# Nanobody variants against an HPt domain-containing protein

The starting design was a nanobody (VHH) that sat across a largely helical surface of its target, an HPt domain-containing protein. Structures and binding outcomes alike came from computation, and nothing was measured.

Target sequence: MSKEETKIDVLLTTLWDRNLPLLRERLDTLDRAAAAAASGGHLPETLRSDALGIAHKLSGSLGMFGRHRGTEIAREMEAILRDMAPTDLPRLAVLAAELRSAVFPEG

Starting nanobody: EVQLVESGGGLVQPGGSLRLSCAASGFDFEYRAMSWVRQAPGKGLEWVATIVLDGSLSDYVDSVQGRFTISRDNAKKSLYLQMNSLRAEDTAVYYCARLEFNIQTRRVDMDKRGQGTLVTVSS

Predicted structure:
Amino acid sequence: MSKEETKIDVLLTTLWDRNLPLLRERLDTLDRAAAAAASGGHLPETLRSDALGIAHKLSGSLGMFGRHRGTEIAREMEAILRDMAPTDLPRLAVLAAELRSAVFPEG
Amino acid sequence: EVQLVESGGGLVQPGGSLRLSCAASGFDFEYRAMSWVRQAPGKGLEWVATIVLDGSLSDYVDSVQGRFTISRDNAKKSLYLQMNSLRAEDTAVYYCARLEFNIQTRRVDMDKRGQGTLVTVSS
Repeated sequence: MSKEETKIDVLLTTLWDRNLPLLRERLDTLDRAAAAAASGGHLPETLRSDALGIAHKLSGSLGMFGRHRGTEIAREMEAILRDMAPTDLPRLAVLAAELRSAVFPEG
Repeated sequence: EVQLVESGGGLVQPGGSLRLSCAASGFDFEYRAMSWVRQAPGKGLEWVATIVLDGSLSDYVDSVQGRFTISRDNAKKSLYLQMNSLRAEDTAVYYCARLEFNIQTRRVDMDKRGQGTLVTVSS
């Protein structure tokens, strides 16, 4: 690994490590929104708005991390949270679980 | 469609300065780390500088440290390279590159590069 490749890797690793607690908090918020939407369809507006903003930010930022699947999932979640079509709401829980797996692959 | 378009190259004397620009489109520029890389005549591609998405961290190849400054304007979707105290060995085609960071391996790849802008440093 070249000296230059090491410098770039260190910069982006530093950025990732610095932002990891925030990323986990954001994923937790998406999980809470998905759970609320599934519980009789009542999703408080403040939680919906927060989750929408998070989905938007993740759809933009996950491309840097090479997680194209995560980007697509986040965009779909953003659309559901924007439109709130009742038939789409149950899908939020599936998408939130898939997003966490895409960001933190266990395999 | 993802596009990166470099500009600002030209002919300059040793000790001179140039400012390169890269206009980005077709992706969320503000969420991507970016690099400048260069290719001297008959040589391979050499990394020059990298800046993270919010501009808070940057680094340079040793040979340009203190002479070059990488910067970005996320509102204008633009990347910049200010080159001061230019030397003949800085002669190259300069490319703007978008980076992808693999979370698992902690490795970086360039997943998009522009067509380049020529910088010639010559007496």

Residues were numbered sequentially along each chain. The binder's CDR2 lay against target Ile8, Leu11 and Leu15, while framework Trp47, Tyr60 and Asp62 gathered around target Lys7. CDR1 rested near target Gly60 and Ser61. From CDR3, Phe101 reached target Leu12 and Phe65, and Ile103 met target Trp16. This served as the first working design, the best so far, on which each step was made and against which it was judged.

## Step 1: Leu57→Trp and Glu100→Tyr

Leu57→Trp in CDR2 and Glu100→Tyr in CDR3 were together expected to hurt binding. Leu57 had touched target Leu11 and Thr14, and Glu100 target Gly66. The variant could not be placed reliably, perhaps because one or both rings lacked room, and the starting design was retained.

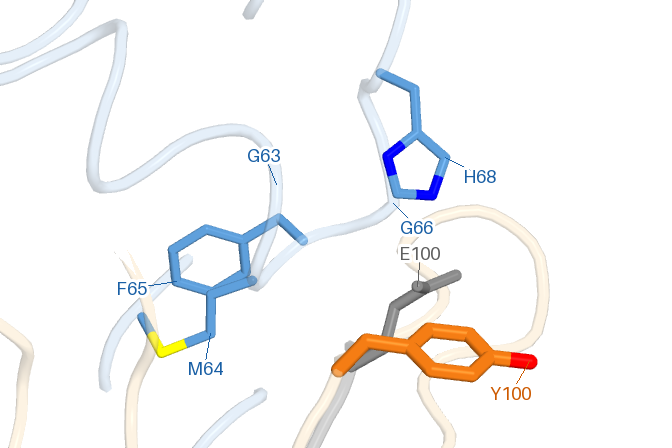
Glu100→Tyr near target Phe65, Gly66 and His68, with the old side chain gray, the new one orange and target residues blue. In every panel, a dashed line is a polar contact in that particular model; the text follows the consensus of the predictions, so the two can differ.

## Step 2: Tyr31→Arg and Leu53→Glu

Pairing Tyr31→Arg in CDR1 with Leu53→Glu in CDR2 was predicted to hurt, and neither was kept. Tyr31 had covered target Lys57, Gly60 and Ser61, and Leu53 had met target Leu15 and Met64. No dependable pose emerged. A positive charge near lysine or a carboxylate against nonpolar side chains could each have been unfavorable.

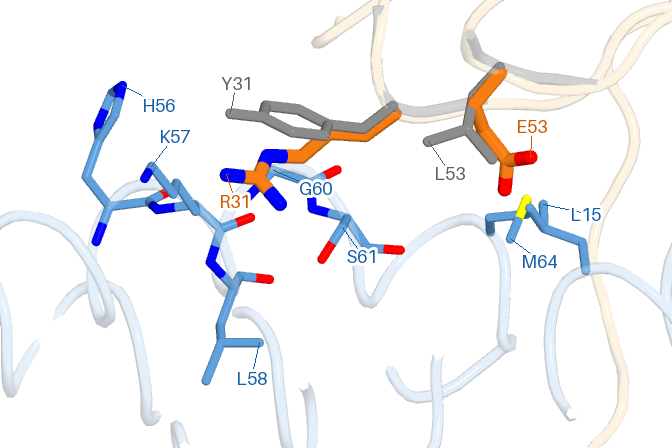
Tyr31→Arg and Leu53→Glu, overlaid on the earlier pose, with target Leu15, Lys57 and Met64.

## Step 3: Ala33→Thr and Gln104→Ser

Ala33→Thr in CDR1 and Gln104→Ser in CDR3 were expected to help, and both entered the working design. Ala33 had only grazed target Leu12 and Met64, whereas the larger threonine settled against that leucine. Position 104 exchanged contact with target Pro105 for a hydrogen bond to target Arg67, and binder Ile103 gained a backbone hydrogen bond with target Phe65. Either closer packing or the new polar links could explain the gain.

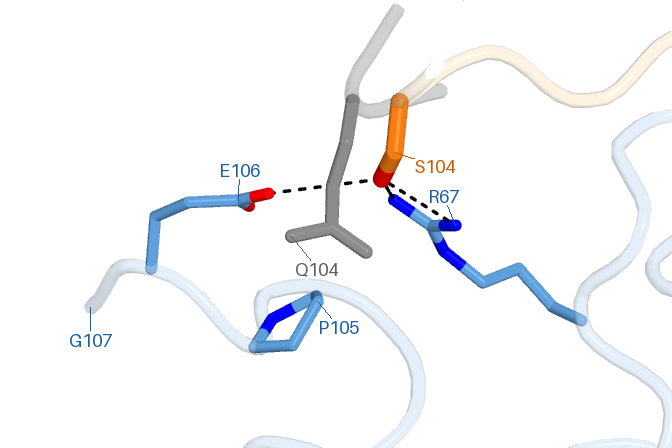
Gln104→Ser beside target Arg67 and Pro105.

## Step 4: Val108→Arg

Val108→Arg in CDR3 left predicted binding about the same and was not carried forward. Arginine preserved valine's contact with target Ile8 and added salt bridges to target Glu5 and Asp9. The cost of ordering a flexible side chain and stripping water from the charges may have offset their attraction.

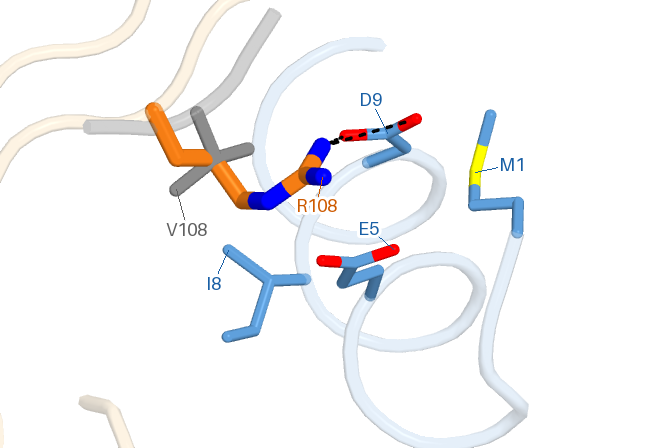
Val108→Arg with target Glu5, Ile8 and Asp9.

## Step 5: Ile103→Val

Ile103→Val in CDR3 was expected to make little difference, so isoleucine stayed. The shorter valine still reached target Trp16 and Phe65, although the backbone hydrogen bond to the latter disappeared. Contacts gained elsewhere, including binder Arg32 with target Met64, may have compensated.

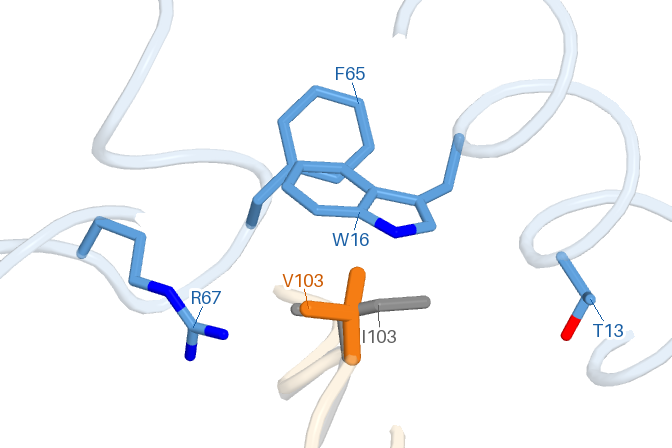
Ile103→Val with target Trp16 and Phe65.

## Step 6: Val52→Ile

The CDR2 mutation Val52→Ile was predicted to hurt greatly and was dropped. Valine had nestled against target Leu11 and Leu15, but with isoleucine the binder had no reliable placement. Since both residues are nonpolar and beta-branched, the site probably lacked space for the extra carbon.

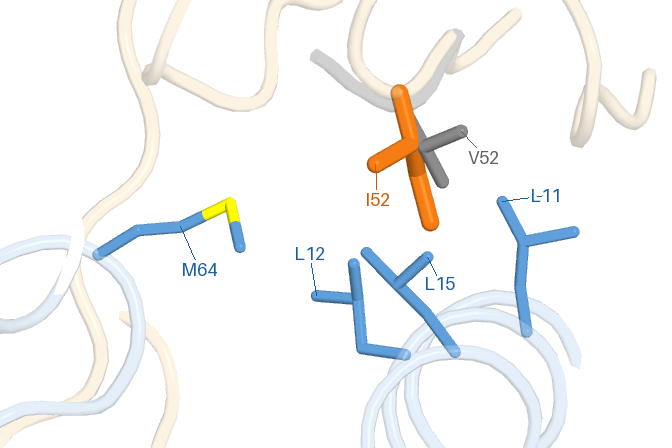
Val52→Ile, overlaid on the earlier pose, with target Leu11, Leu12 and Leu15.

## Step 7: Val108→Leu

Val108→Leu in CDR3 was expected to hurt badly, and valine remained. It had rested on target Ile8, whereas the leucine variant's pose was uncertain. Size alone was an unlikely cause, because arginine had been tolerated. Leucine's forked end may have fitted poorly where a slender chain could bend toward the target's acidic residues.

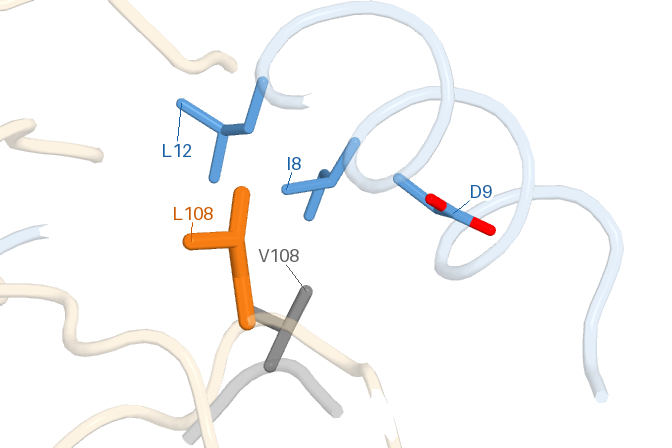
Val108→Leu, overlaid on the earlier pose, with target Ile8, Asp9 and Leu12.

## Step 8: Tyr31→Phe and Leu57→Phe

Together, Tyr31→Phe in CDR1 and Leu57→Phe in CDR2 were predicted to hurt severely and were set aside. Tyr31 had lain over target Gly60 and Ser61, and Leu57 against target Leu11, Thr14 and Leu15. Without a trustworthy pose, the missing hydroxyl at 31 and the bulkier ring at 57 both remained plausible causes.

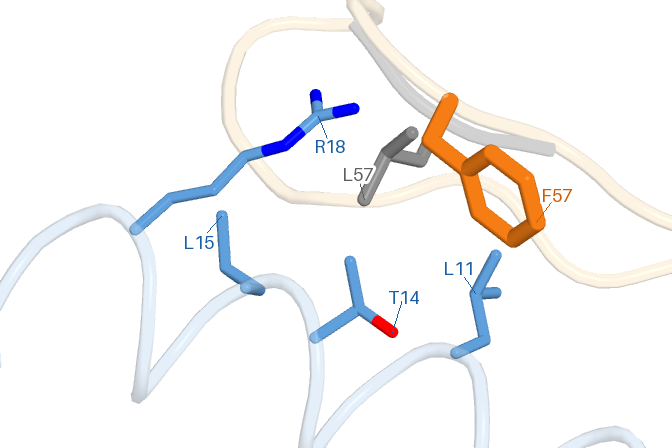
Leu57→Phe, overlaid on the earlier pose, with target Leu11, Thr14 and Leu15.

## Step 9: Leu99→Ile and Phe101→Tyr

The CDR3 pair Leu99→Ile and Phe101→Tyr was expected to help and joined the working design. Position 99 only brushed target Ile8, before and after. Tyr101 maintained the ring's contacts with target Leu12 and Phe65 and added a hydrogen bond to target Asp9. A hydroxyl-bearing ring plausibly suited this nonpolar patch with an acidic edge, although neither mutation was tested alone.

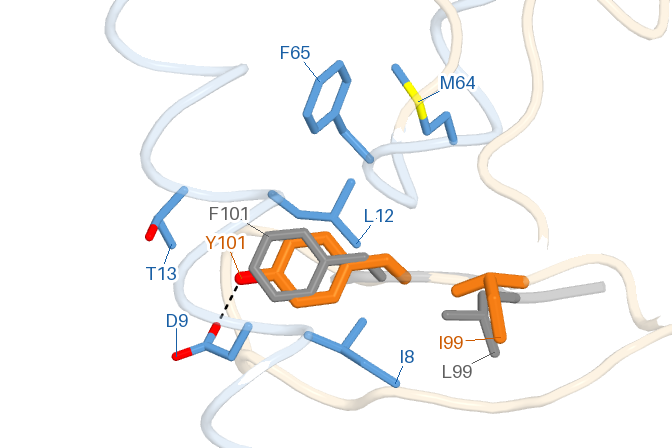
Phe101→Tyr and Leu99→Ile with target Ile8, Asp9, Leu12 and Phe65.

## Step 10: Asp54→Gln

Asp54→Gln in CDR2 was predicted to help greatly and was carried forward. Neither residue made a lasting contact with the target. Nearby, binder Val52 traded target Leu15 for Leu12, and binder Leu53 lost target Met64. These changes did not explain so large a gain. Removing a negative charge or altering the loop's preferred shape may have mattered.

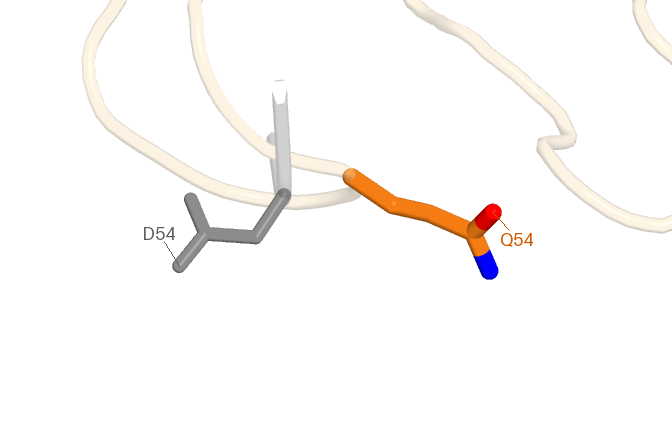
Asp54→Gln, with the old binder overlaid on the new pose and no target residue near enough to draw.

## Step 11: Asn102→Trp and Arg106→Lys

Combining Asn102→Trp and Arg106→Lys in CDR3 was expected to hurt considerably, leaving the working design unchanged. Asn102 had skimmed target Phe65 and Gly66, while Arg106 had touched target Thr13 and formed a salt bridge with target Asp9. The variant found no convincing placement. Tryptophan may have crowded the loop, or lysine may have lacked arginine's reach despite sharing its charge.

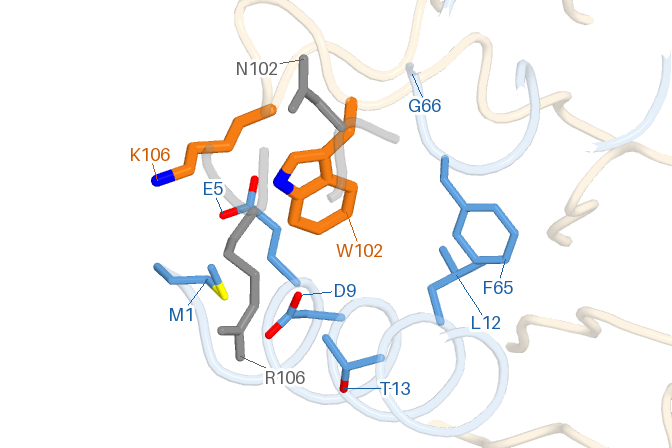
Arg106→Lys and Asn102→Trp, overlaid on the earlier pose, with target Asp9, Thr13, Phe65 and Gly66.

## Step 12: Tyr31→Ser and Tyr101→Trp

Tyr31→Ser in CDR1 with Tyr101→Trp in CDR3 was predicted to hurt sharply, and both were discarded. Ser31 gave up target Gly60 and Ser61 for glancing contact with target Gly63 and Met64. Trp101 spread over target Leu12, Thr13, Trp16 and Phe65 but lost the hydrogen bonds to target Asp9 and Gly66. Broader nonpolar contact apparently could not make up for what the pair removed.

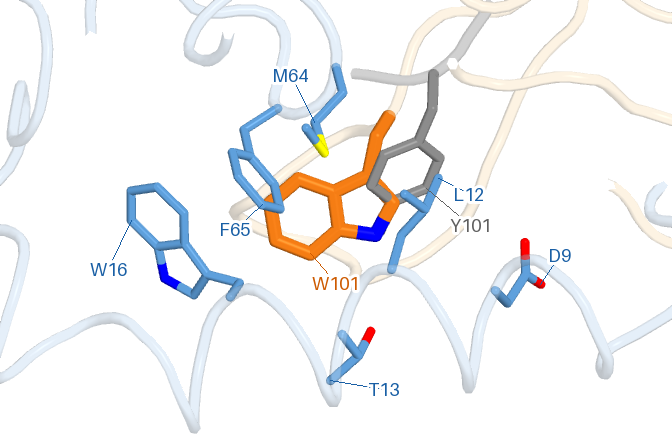
Tyr101→Trp with target Asp9, Leu12, Trp16 and Phe65.

## Step 13: Thr50→Val and Asn102→Arg

Thr50→Val in CDR2 and Asn102→Arg in CDR3 were expected to hurt greatly and were not retained. Val50 held on to target Ile8 but lost target Leu11, and Arg102 lacked even asparagine's light contacts. The binder shifted, bringing its Tyr31 to target Arg75. Either the lost hydroxyl or the added bulky charge could have disturbed the fit.

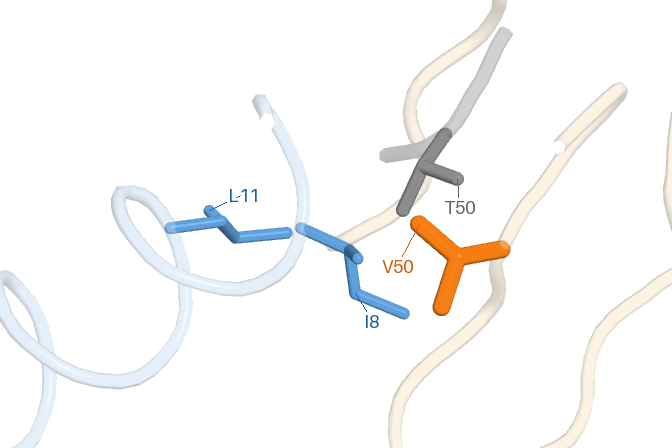
Thr50→Val with target Ile8 and Leu11.

## Step 14: Leu57→Ile

On its own, Leu57→Ile in CDR2 was predicted to hurt severely, so leucine stayed. Both isomers touched target Leu11 and Leu15. Elsewhere, target Thr13 gained a hydrogen bond from binder Tyr101 and lost contact with binder Arg106. The contacts offered no clear explanation, though the position may have required leucine's particular shape.

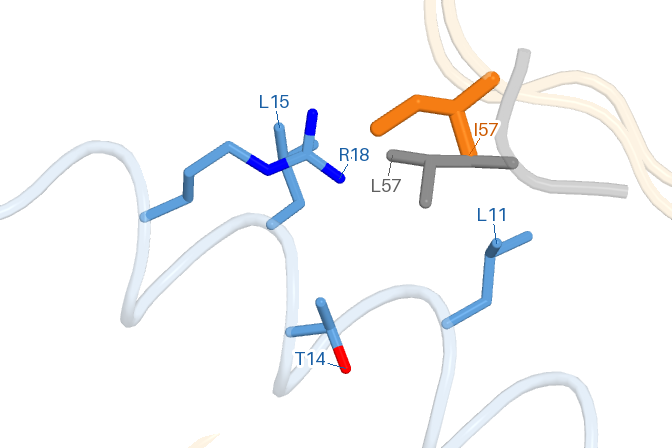
Leu57→Ile with target Leu11, Thr14 and Leu15.

## Step 15: Leu53→Tyr and Ile103→Val

Leu53→Tyr in CDR2 plus Ile103→Val in CDR3 was expected to hurt badly and was not adopted. Tyr53 kept target Leu15 and added target Met64, but binder Leu57 lost its contact with that leucine. Val103 retained target Trp16 and Phe65 while losing target Thr13. Because valine alone had been neutral in an earlier working design, the bulky tyrosine was the likelier cause.

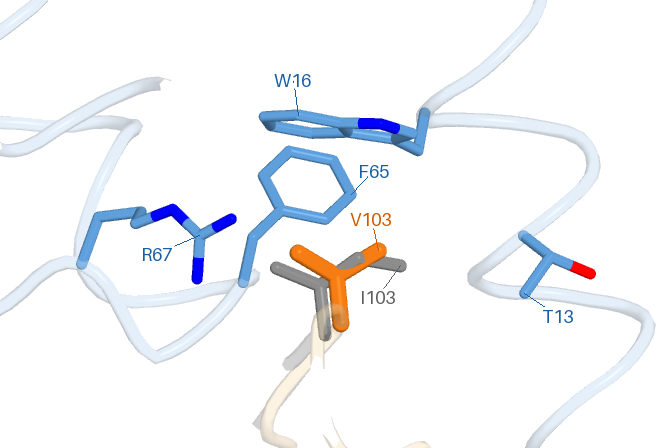
Ile103→Val with target Thr13, Trp16 and Phe65.

## Step 16: Leu57→Ala and Tyr101→Trp

Leu57→Ala in CDR2 and Tyr101→Trp in CDR3 were predicted to hurt greatly, and neither was kept. The variant's position on the target was unresolved. Alanine was probably too short to cover target Leu11 and Leu15 as leucine had, and tryptophan lacked tyrosine's hydroxyl for bonding to target Asp9. Their separate effects were unknown.

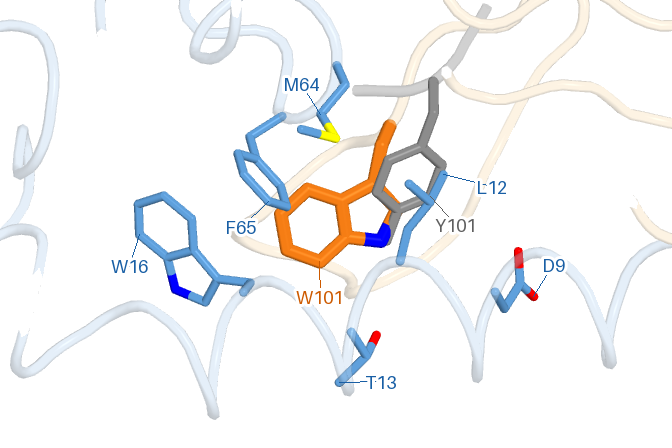
Tyr101→Trp with target Asp9, Leu12, Thr13 and Phe65.

## Step 17: Asp59→Ser and Tyr101→Asp

Asp59→Ser in CDR2 alongside Tyr101→Asp in CDR3 was expected to hurt severely, so the working design stood. Asp59 had leaned on target Lys7 and Leu11, and Tyr101 on target Asp9 and Leu12. No reliable pose was obtained. Removing an acid near lysine, or replacing a ring with an acid near aspartate, could each have been costly.

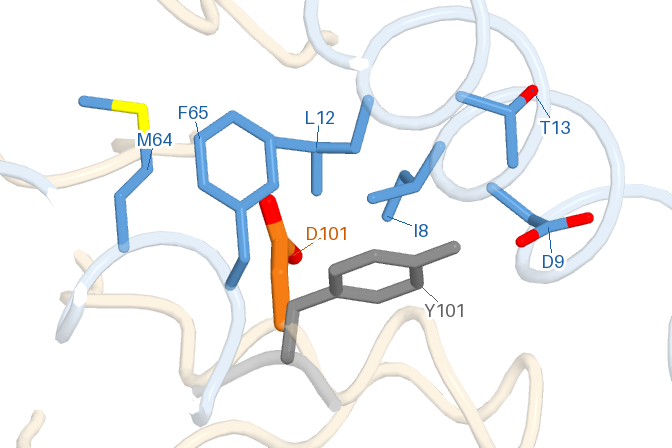
Tyr101→Asp, overlaid on the earlier pose, with target Asp9, Leu12 and Phe65.

## The final design and the target's preferences

The best design was the one from step 10, carrying Ala33→Thr, Asp54→Gln, Leu99→Ile, Phe101→Tyr and Gln104→Ser. It was predicted to bind far better than the start.

Final nanobody: EVQLVESGGGLVQPGGSLRLSCAASGFDFEYRTMSWVRQAPGKGLEWVATIVLQGSLSDYVDSVQGRFTISRDNAKKSLYLQMNSLRAEDTAVYYCARIEYNISTRRVDMDKRGQGTLVTVSS

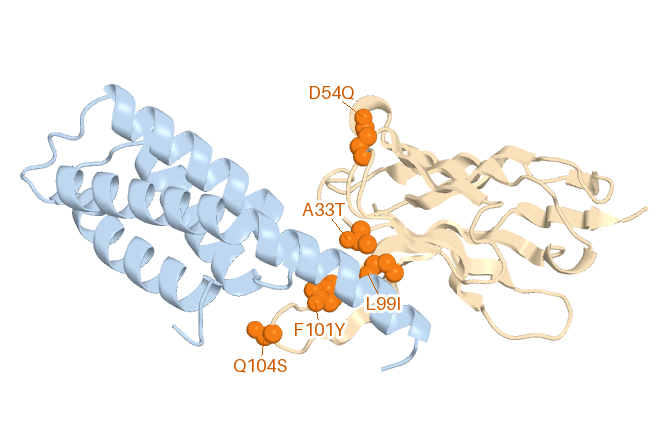
The final complex, with the target pale blue, the binder pale orange and side chains that differ from the start as orange spheres.

The predictions favored closely fitted side chains along the target's Ile8, Leu11, Leu12 and Leu15, supplied by binder Thr50, Val52, Leu53, Leu57 and Val108. Even isoleucine at 52 or 57, or leucine at 108, was expected to hurt greatly. Binder Trp47, Tyr60 and Asp62 held target Lys7 but were never varied. Binder Tyr31 covered target Gly60 and Ser61, and every replacement fared worse, always alongside another mutation.

In CDR3, the favored arrangement combined nonpolar packing with polar links: Tyr101 and Arg106 at target Asp9, Ile103 on target Trp16 and Phe65, Ser104 at target Arg67, and Glu100 at target His68. Most support for these choices came from paired mutations. At binder position 54, glutamine was strongly preferred to aspartate despite making no steady contact. Overall, the predictions favored avoiding extra bulk or charge against the target's leucines and preserving the hydrogen bonds around them, while added salt bridges alone brought no clear benefit.